Interviewer: The target is a DUF1476 domain-containing protein from Alphaproteobacteria: MSTFNDREDAFEAKYAHDEALKFKAQARRNKALALWAADKLGLTGADVDAYALALIEADLEEGGDQDVFRKLKADFEAKGVDVSEHRIRRTMDELLEEAVKSLKSQA

The starting binder is a nanobody: QLQLVESGGGLVQAGGSLRLSCTASGSSDFMGWFRQGPGKEREFVAYIILDVGLTYYADSVKGRFTISRDNAKNTLYLQMNSLKSEDTAVYYCAALVVGRRAQYVWGKGTRVTVSS

Predicted starting complex, target first:
Amino acid sequence: MSTFNDREDAFEAKYAHDEALKFKAQARRNKALALWAADKLGLTGADVDAYALALIEADLEEGGDQDVFRKLKADFEAKGVDVSEHRIRRTMDELLEEAVKSLKSQA
Amino acid sequence: QLQLVESGGGLVQAGGSLRLSCTASGSSDFMGWFRQGPGKEREFVAYIILDVGLTYYADSVKGRFTISRDNAKNTLYLQMNSLKSEDTAVYYCAALVVGRRAQYVWGKGTRVTVSS
């Protein structure tokens, strides 16, 4: 593994490439997260797809992951679903790891 | 710089069909169509996210419009069926460009007029 010295050489090339890969990983994570949450929220069919899009759009906001977390927490609370903050964050982390693995296996 | 060029607009009778195309100068995994009717604000019509197989439609067009993409041609399509007078608008292609910040890039638009 090479060590990046500064932002000039590695940052610009890796920034554009990494941001595109980051978007794909986050979109995959947020779709999986929507499927996980939909079971608990009672969502089916097109409503699951709409929820996935809402999570993807939340992830694009300035707060990123925190906006996704806040939306999941609020939606669970509104439906009386008993899921801890720790469980939400761990699921987000695990699903992101799976999304990154799936992108690497396709390289 | 990503550039988007729409085509396929025109005059069509109510109940008719029209297919819009948007040719992109590069790749984007998140693309969509928006429209602006006379005296109205720009509104969402449809999104596609190819990598995850998601499409999403505004309620007003659901069941009548279909978004799709030909990856080989870098072309986004909007098939519009059962057109209504309220579909009259300038239709804009949009793509998400991911860099330091995610930003939408917009095409110039193509006009669709639905006559009674």

Designer: All structures and binding effects here are predicted, not measured, and may be mistaken.

Interviewer: Numbering each chain sequentially, what would you expect from I49→L with Y56→E in the binder?

Designer: Expect weaker binding, likely. In the starting design, our baseline, binder I49 rests against target I56, and binder Y56 covers target A50 and L53. The mutant has no reliable modelled pose. A charged glutamate may suit that nonpolar patch poorly, but this pair cannot tell us which mutation is responsible. Neither is kept.

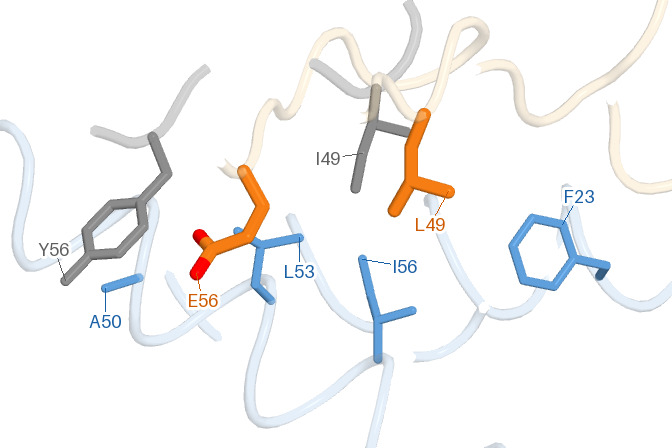
Binder I49→L and Y56→E near target F23, A50, L53 and I56, with old side chains gray, new ones orange and target residues blue. In every panel, a dashed line is a polar contact in that particular model; some don't hold up in repeat predictions, and the text doesn't count them.

Interviewer: Good or bad for binding: R101→G?

Designer: Neither, by prediction. Binder position 101 makes no lasting target contact as arginine or glycine. Elsewhere, binder D29 and F30 pick up target K24 and L60 respectively, while binder L96 and V98 lose target L60 and F23. Those shifts may offset each other. The baseline keeps R101.

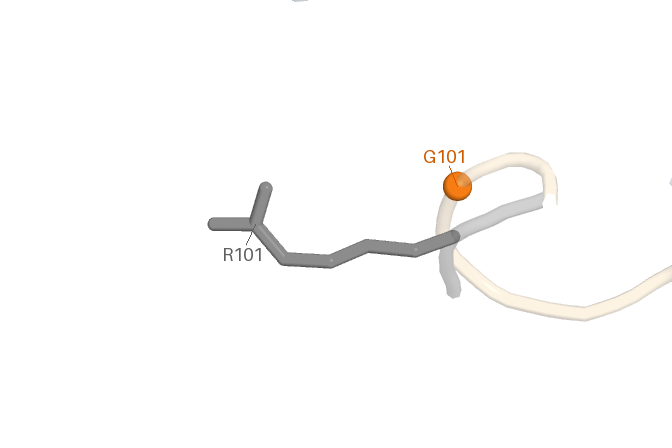
Binder R101→G, with no target residue close enough to be drawn.

Interviewer: After I49→E, does binding go down?

Designer: Yes, predicted binding falls sharply. The binder's isoleucine meets target I56, hydrocarbon against hydrocarbon, whereas the mutant cannot be placed with confidence. Burying a carboxylate there would probably cost it its surrounding water for little return. I49 stays.

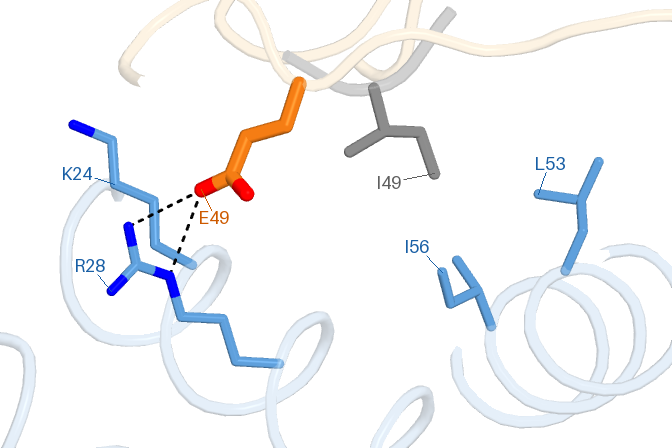
Binder I49→E with target K24, R28, L53 and I56.

Interviewer: Is the mutant with D29→N and G53→D worth pursuing?

Designer: No, it is predicted to bind worse. In the baseline, binder D29 only grazes target F23, and binder G53 has no stable contact. The mutant's pose is uncertain, so contacts explain little. Removing one negative charge, adding another or losing glycine's flexibility could each matter. Both mutations are dropped.

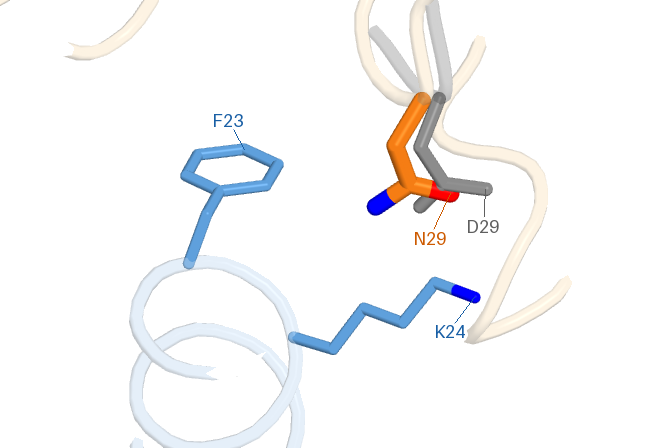
Binder D29→N with target F23 and K24.

Interviewer: Does D51→T outperform the baseline?

Designer: No, it underperforms by a wide margin in the prediction. Binder D51 forms a salt bridge with target R28, and with threonine no dependable pose emerges. A neutral side chain cannot replace that charge pairing, which likely helps position the loop. D51 is retained.

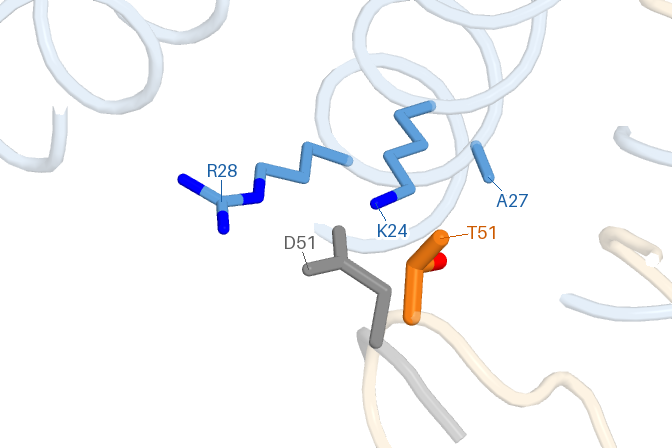
Binder D51→T, laid onto the earlier design's pose, with target K24, A27 and R28.

Interviewer: Would V52→I be a gain or a loss?

Designer: A predicted gain. Both residues lie against target A27, R28 and K31 and make a backbone hydrogen bond to K31. Isoleucine keeps valine's branching next to the backbone and adds a carbon, so it may better fill the space beside the alanine and the nonpolar stems of arginine and lysine. I52 joins the baseline.

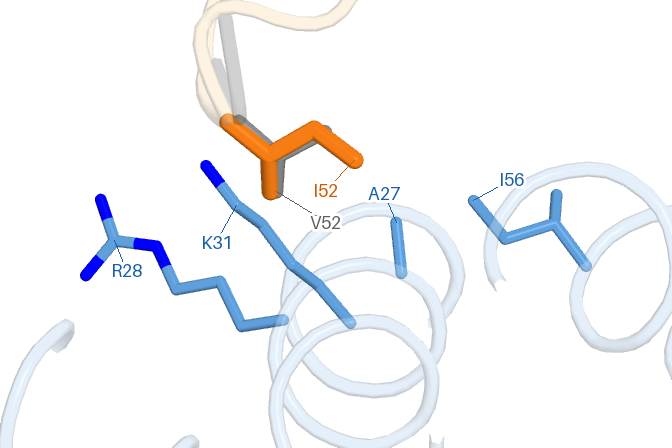
Binder V52→I with target A27, R28, K31 and I56.

Interviewer: What would you expect from I52→L?

Designer: Expect much weaker binding, likely. Isoleucine has its seat on target A27, R28 and K31, but the leucine mutant finds no convincing placement. The two are the same size, with leucine branching farther from the backbone, so I infer that this site prefers the shape that valine and isoleucine share. I52 stays.

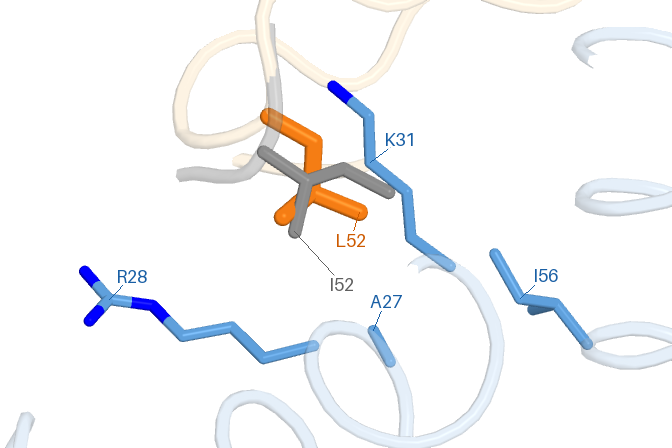
Binder I52→L with target A27, R28, K31 and I56.

Interviewer: Good or bad for binding: A102→P?

Designer: Good, as modelled. Binder A102 just brushes target L60, while proline settles against it, and binder V98 gains contact with target A20. Proline's ring offers more nonpolar surface and restricts the backbone, though the contacts alone cannot establish whether either causes the gain. P102 is carried forward.

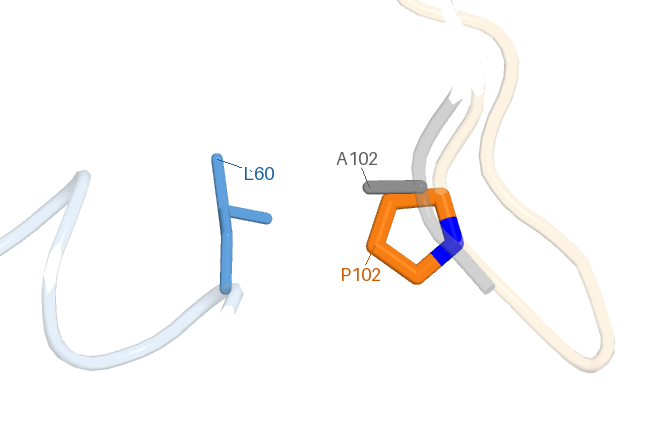
Binder A102→P with target L60.

Interviewer: After V98→P and R100→P together, does binding go down?

Designer: No, it is predicted to go up instead. At binder position 98, proline keeps valine's contacts with target E19 and A20 but gives up F23. Binder R100 has no consistent contact in this baseline, and P100 only skims target E19. Meanwhile, binder D29 comes to rest on target F23. A stiffer loop might lose less freedom on binding, but neither proline can be credited alone. Both enter the baseline.

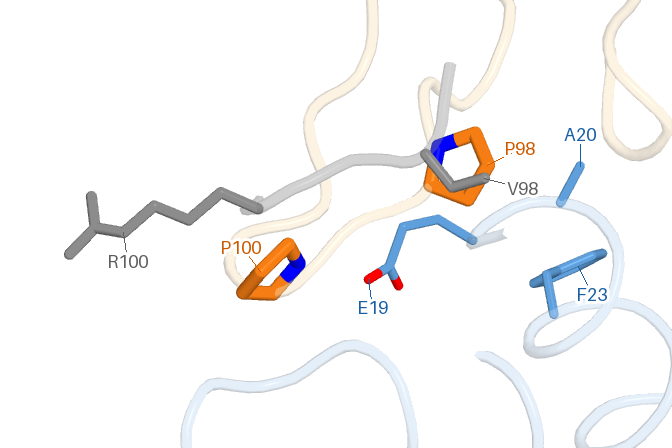
Binder V98→P and R100→P with target E19, A20 and F23.

Interviewer: Is L96→W worth pursuing?

Designer: No, its computed binding is worse. Tryptophan touches target F23 and L60, just as leucine does, but binder P102 loses its contact with L60. The bulky ring may crowd the patch without reaching any new partner. The baseline keeps L96.

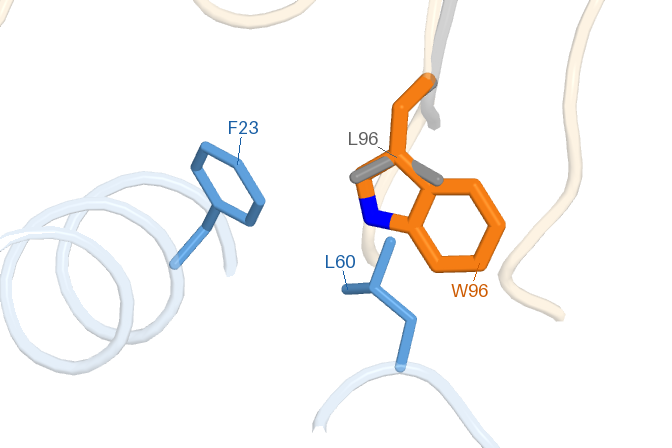
Binder L96→W with target F23 and L60.

Interviewer: Does Y56→H outperform the baseline?

Designer: No, they are predicted to perform alike. Binder Y56 spans target A50 and L53. Histidine holds only L53, which binder L54 now also contacts. A smaller ring seems adequate here, perhaps with help from that neighbor. Y56 remains.

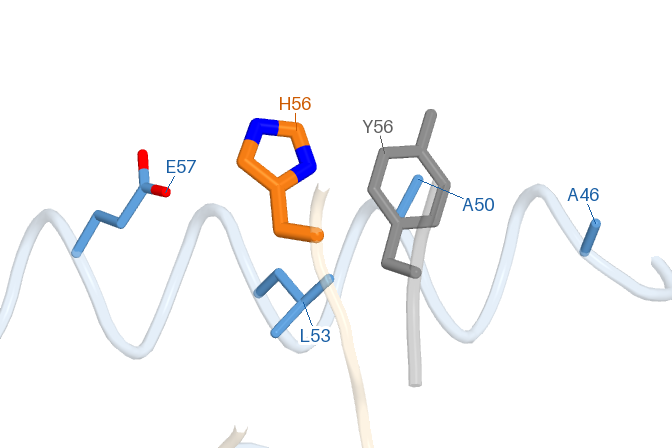
Binder Y56→H with target A46, A50, L53 and E57.

Interviewer: Would P102→S be a gain or a loss?

Designer: Neither one, by prediction. Serine makes only glancing contact with target L60, where proline sits snugly, and binder P98 gains target F23, which may compensate. Since serine does about as well, neither the ring nor its L60 contact looks essential, and proline's advantage over alanine remains partly unexplained. P102 stays.

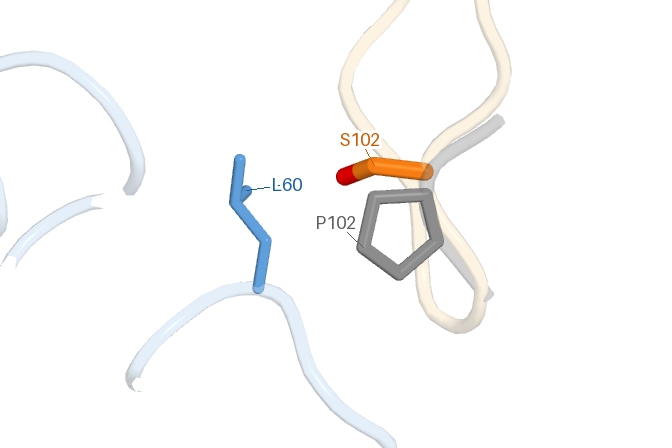
Binder P102→S with target L60.

Interviewer: What would you expect from L96→P?

Designer: Expect far weaker binding, likely. Binder L96 bridges target F23 and L60, and the mutant has no trustworthy pose. Proline lacks both leucine's reach and a backbone NH, so it may leave a gap or distort the base of the loop. Together with tryptophan's result, this suggests that being nonpolar is not enough here. L96 is kept.

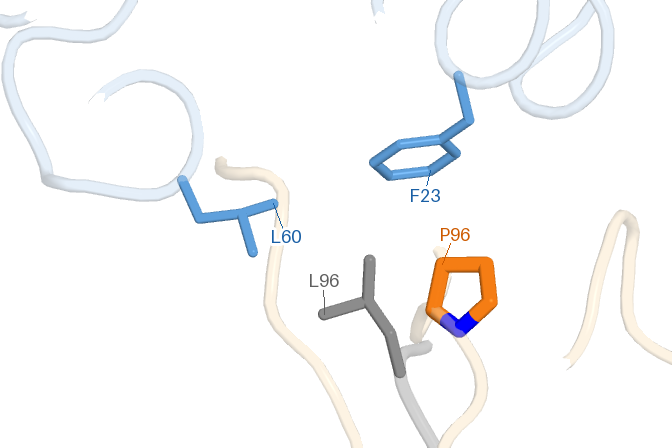
Binder L96→P with target F23 and L60.

Interviewer: Good or bad for binding: I49→L on its own?

Designer: Very bad, according to the prediction. Isoleucine's firm contact with target I56 gives way to faint touches on target F23, A27 and I56, and binder D29 slips off F23. Since both leucine and glutamate fare poorly, the site seems to need isoleucine's shape as well as its hydrophobicity. This mutation could also account for the earlier loss alongside Y56→E, leaving that glutamate's own effect unknown. I49 stays.

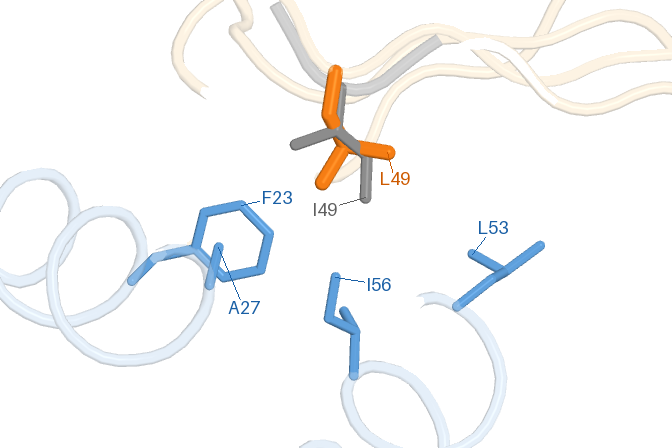
Binder I49→L with target F23, A27, L53 and I56.

Interviewer: After D29→N with P102→A, does binding go down?

Designer: Yes, modelled binding drops steeply. In the baseline, binder D29 lies against target F23 and K24, and binder P102 against target L60. The mutant cannot be positioned reliably. Alanine reverses an earlier gain, and asparagine removes a charge that may be attracted to K24. Both mutants containing D29→N lose ground, but neither isolates it. The baseline is unchanged.

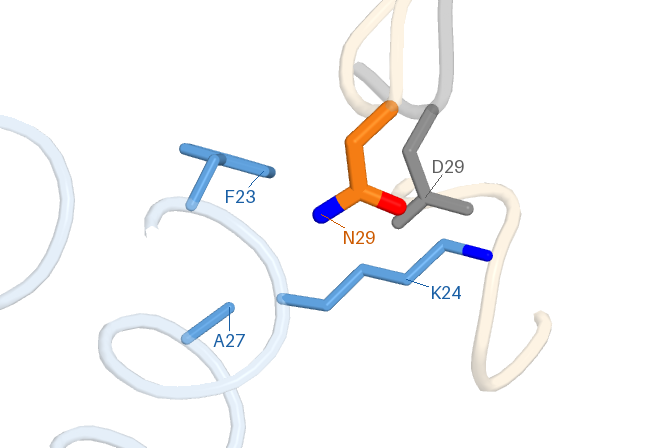
Binder D29→N, laid onto the earlier design's pose, with target F23, K24 and A27.

Interviewer: Is D51→Q with L96→I worth pursuing?

Designer: No, it is expected to bind far worse. Binder D51 touches target K24 and pairs with R28, while binder L96 sits on target F23 and L60. No credible pose remains for the mutant. Glutamine, like threonine, cannot form the salt bridge, and isoleucine changes the shape at 96, but their effects cannot be separated. Neither is kept.

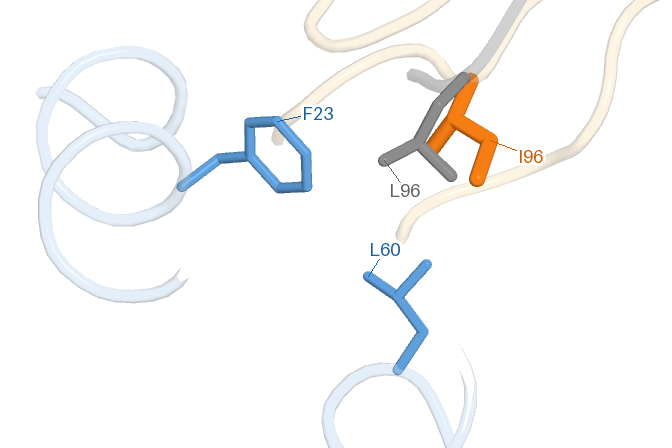
Binder L96→I with target F23 and L60.

Interviewer: Which design ranks best overall?

Designer: The one carrying V52→I, V98→P, R100→P and A102→P: QLQLVESGGGLVQAGGSLRLSCTASGSSDFMGWFRQGPGKEREFVAYIILDIGLTYYADSVKGRFTISRDNAKNTLYLQMNSLKSEDTAVYYCAALVPGPRPQYVWGKGTRVTVSS

Its predicted binding is far better than the starting design's, with moderate confidence in the modelled interface.

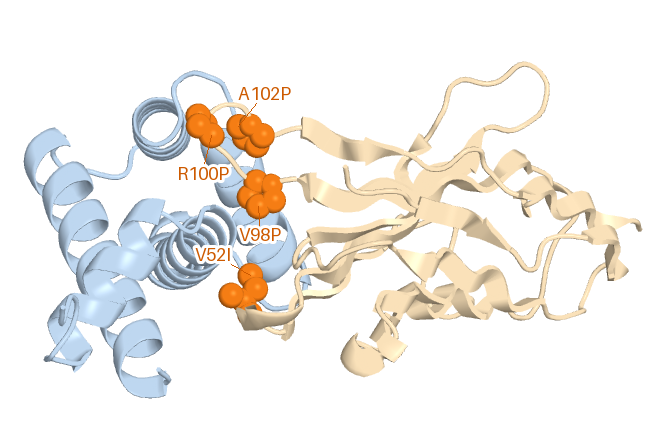
The whole final complex, with the target pale blue, the binder pale orange and the side chains that differ from the start as orange spheres.

Interviewer: What does this target want from a binder?

Designer: The predictions favor closely fitted nonpolar side chains against the target's helices, plus a charge pair. That means isoleucine at binder 49 against target I56, isoleucine at 52 against target A27, R28 and K31, leucine at 96 across target F23 and L60, and aspartate at 51 opposite target R28.

Around that core, binder F30 meets target F23, L53 and L60, and binder Y47 touches target L53 and hydrogen bonds to E57, though no mutant probes either position. The predictions also favor prolines at binder 98 and 100 as a pair, proline or serine at 102, tyrosine or histidine at 56 and, tentatively, aspartate at 29.

They argue against neutralizing binder 51, placing glutamate at 49, or putting tryptophan or proline at 96. Even leucine for isoleucine, conservative as it looks, carries a large predicted cost at both 49 and 52.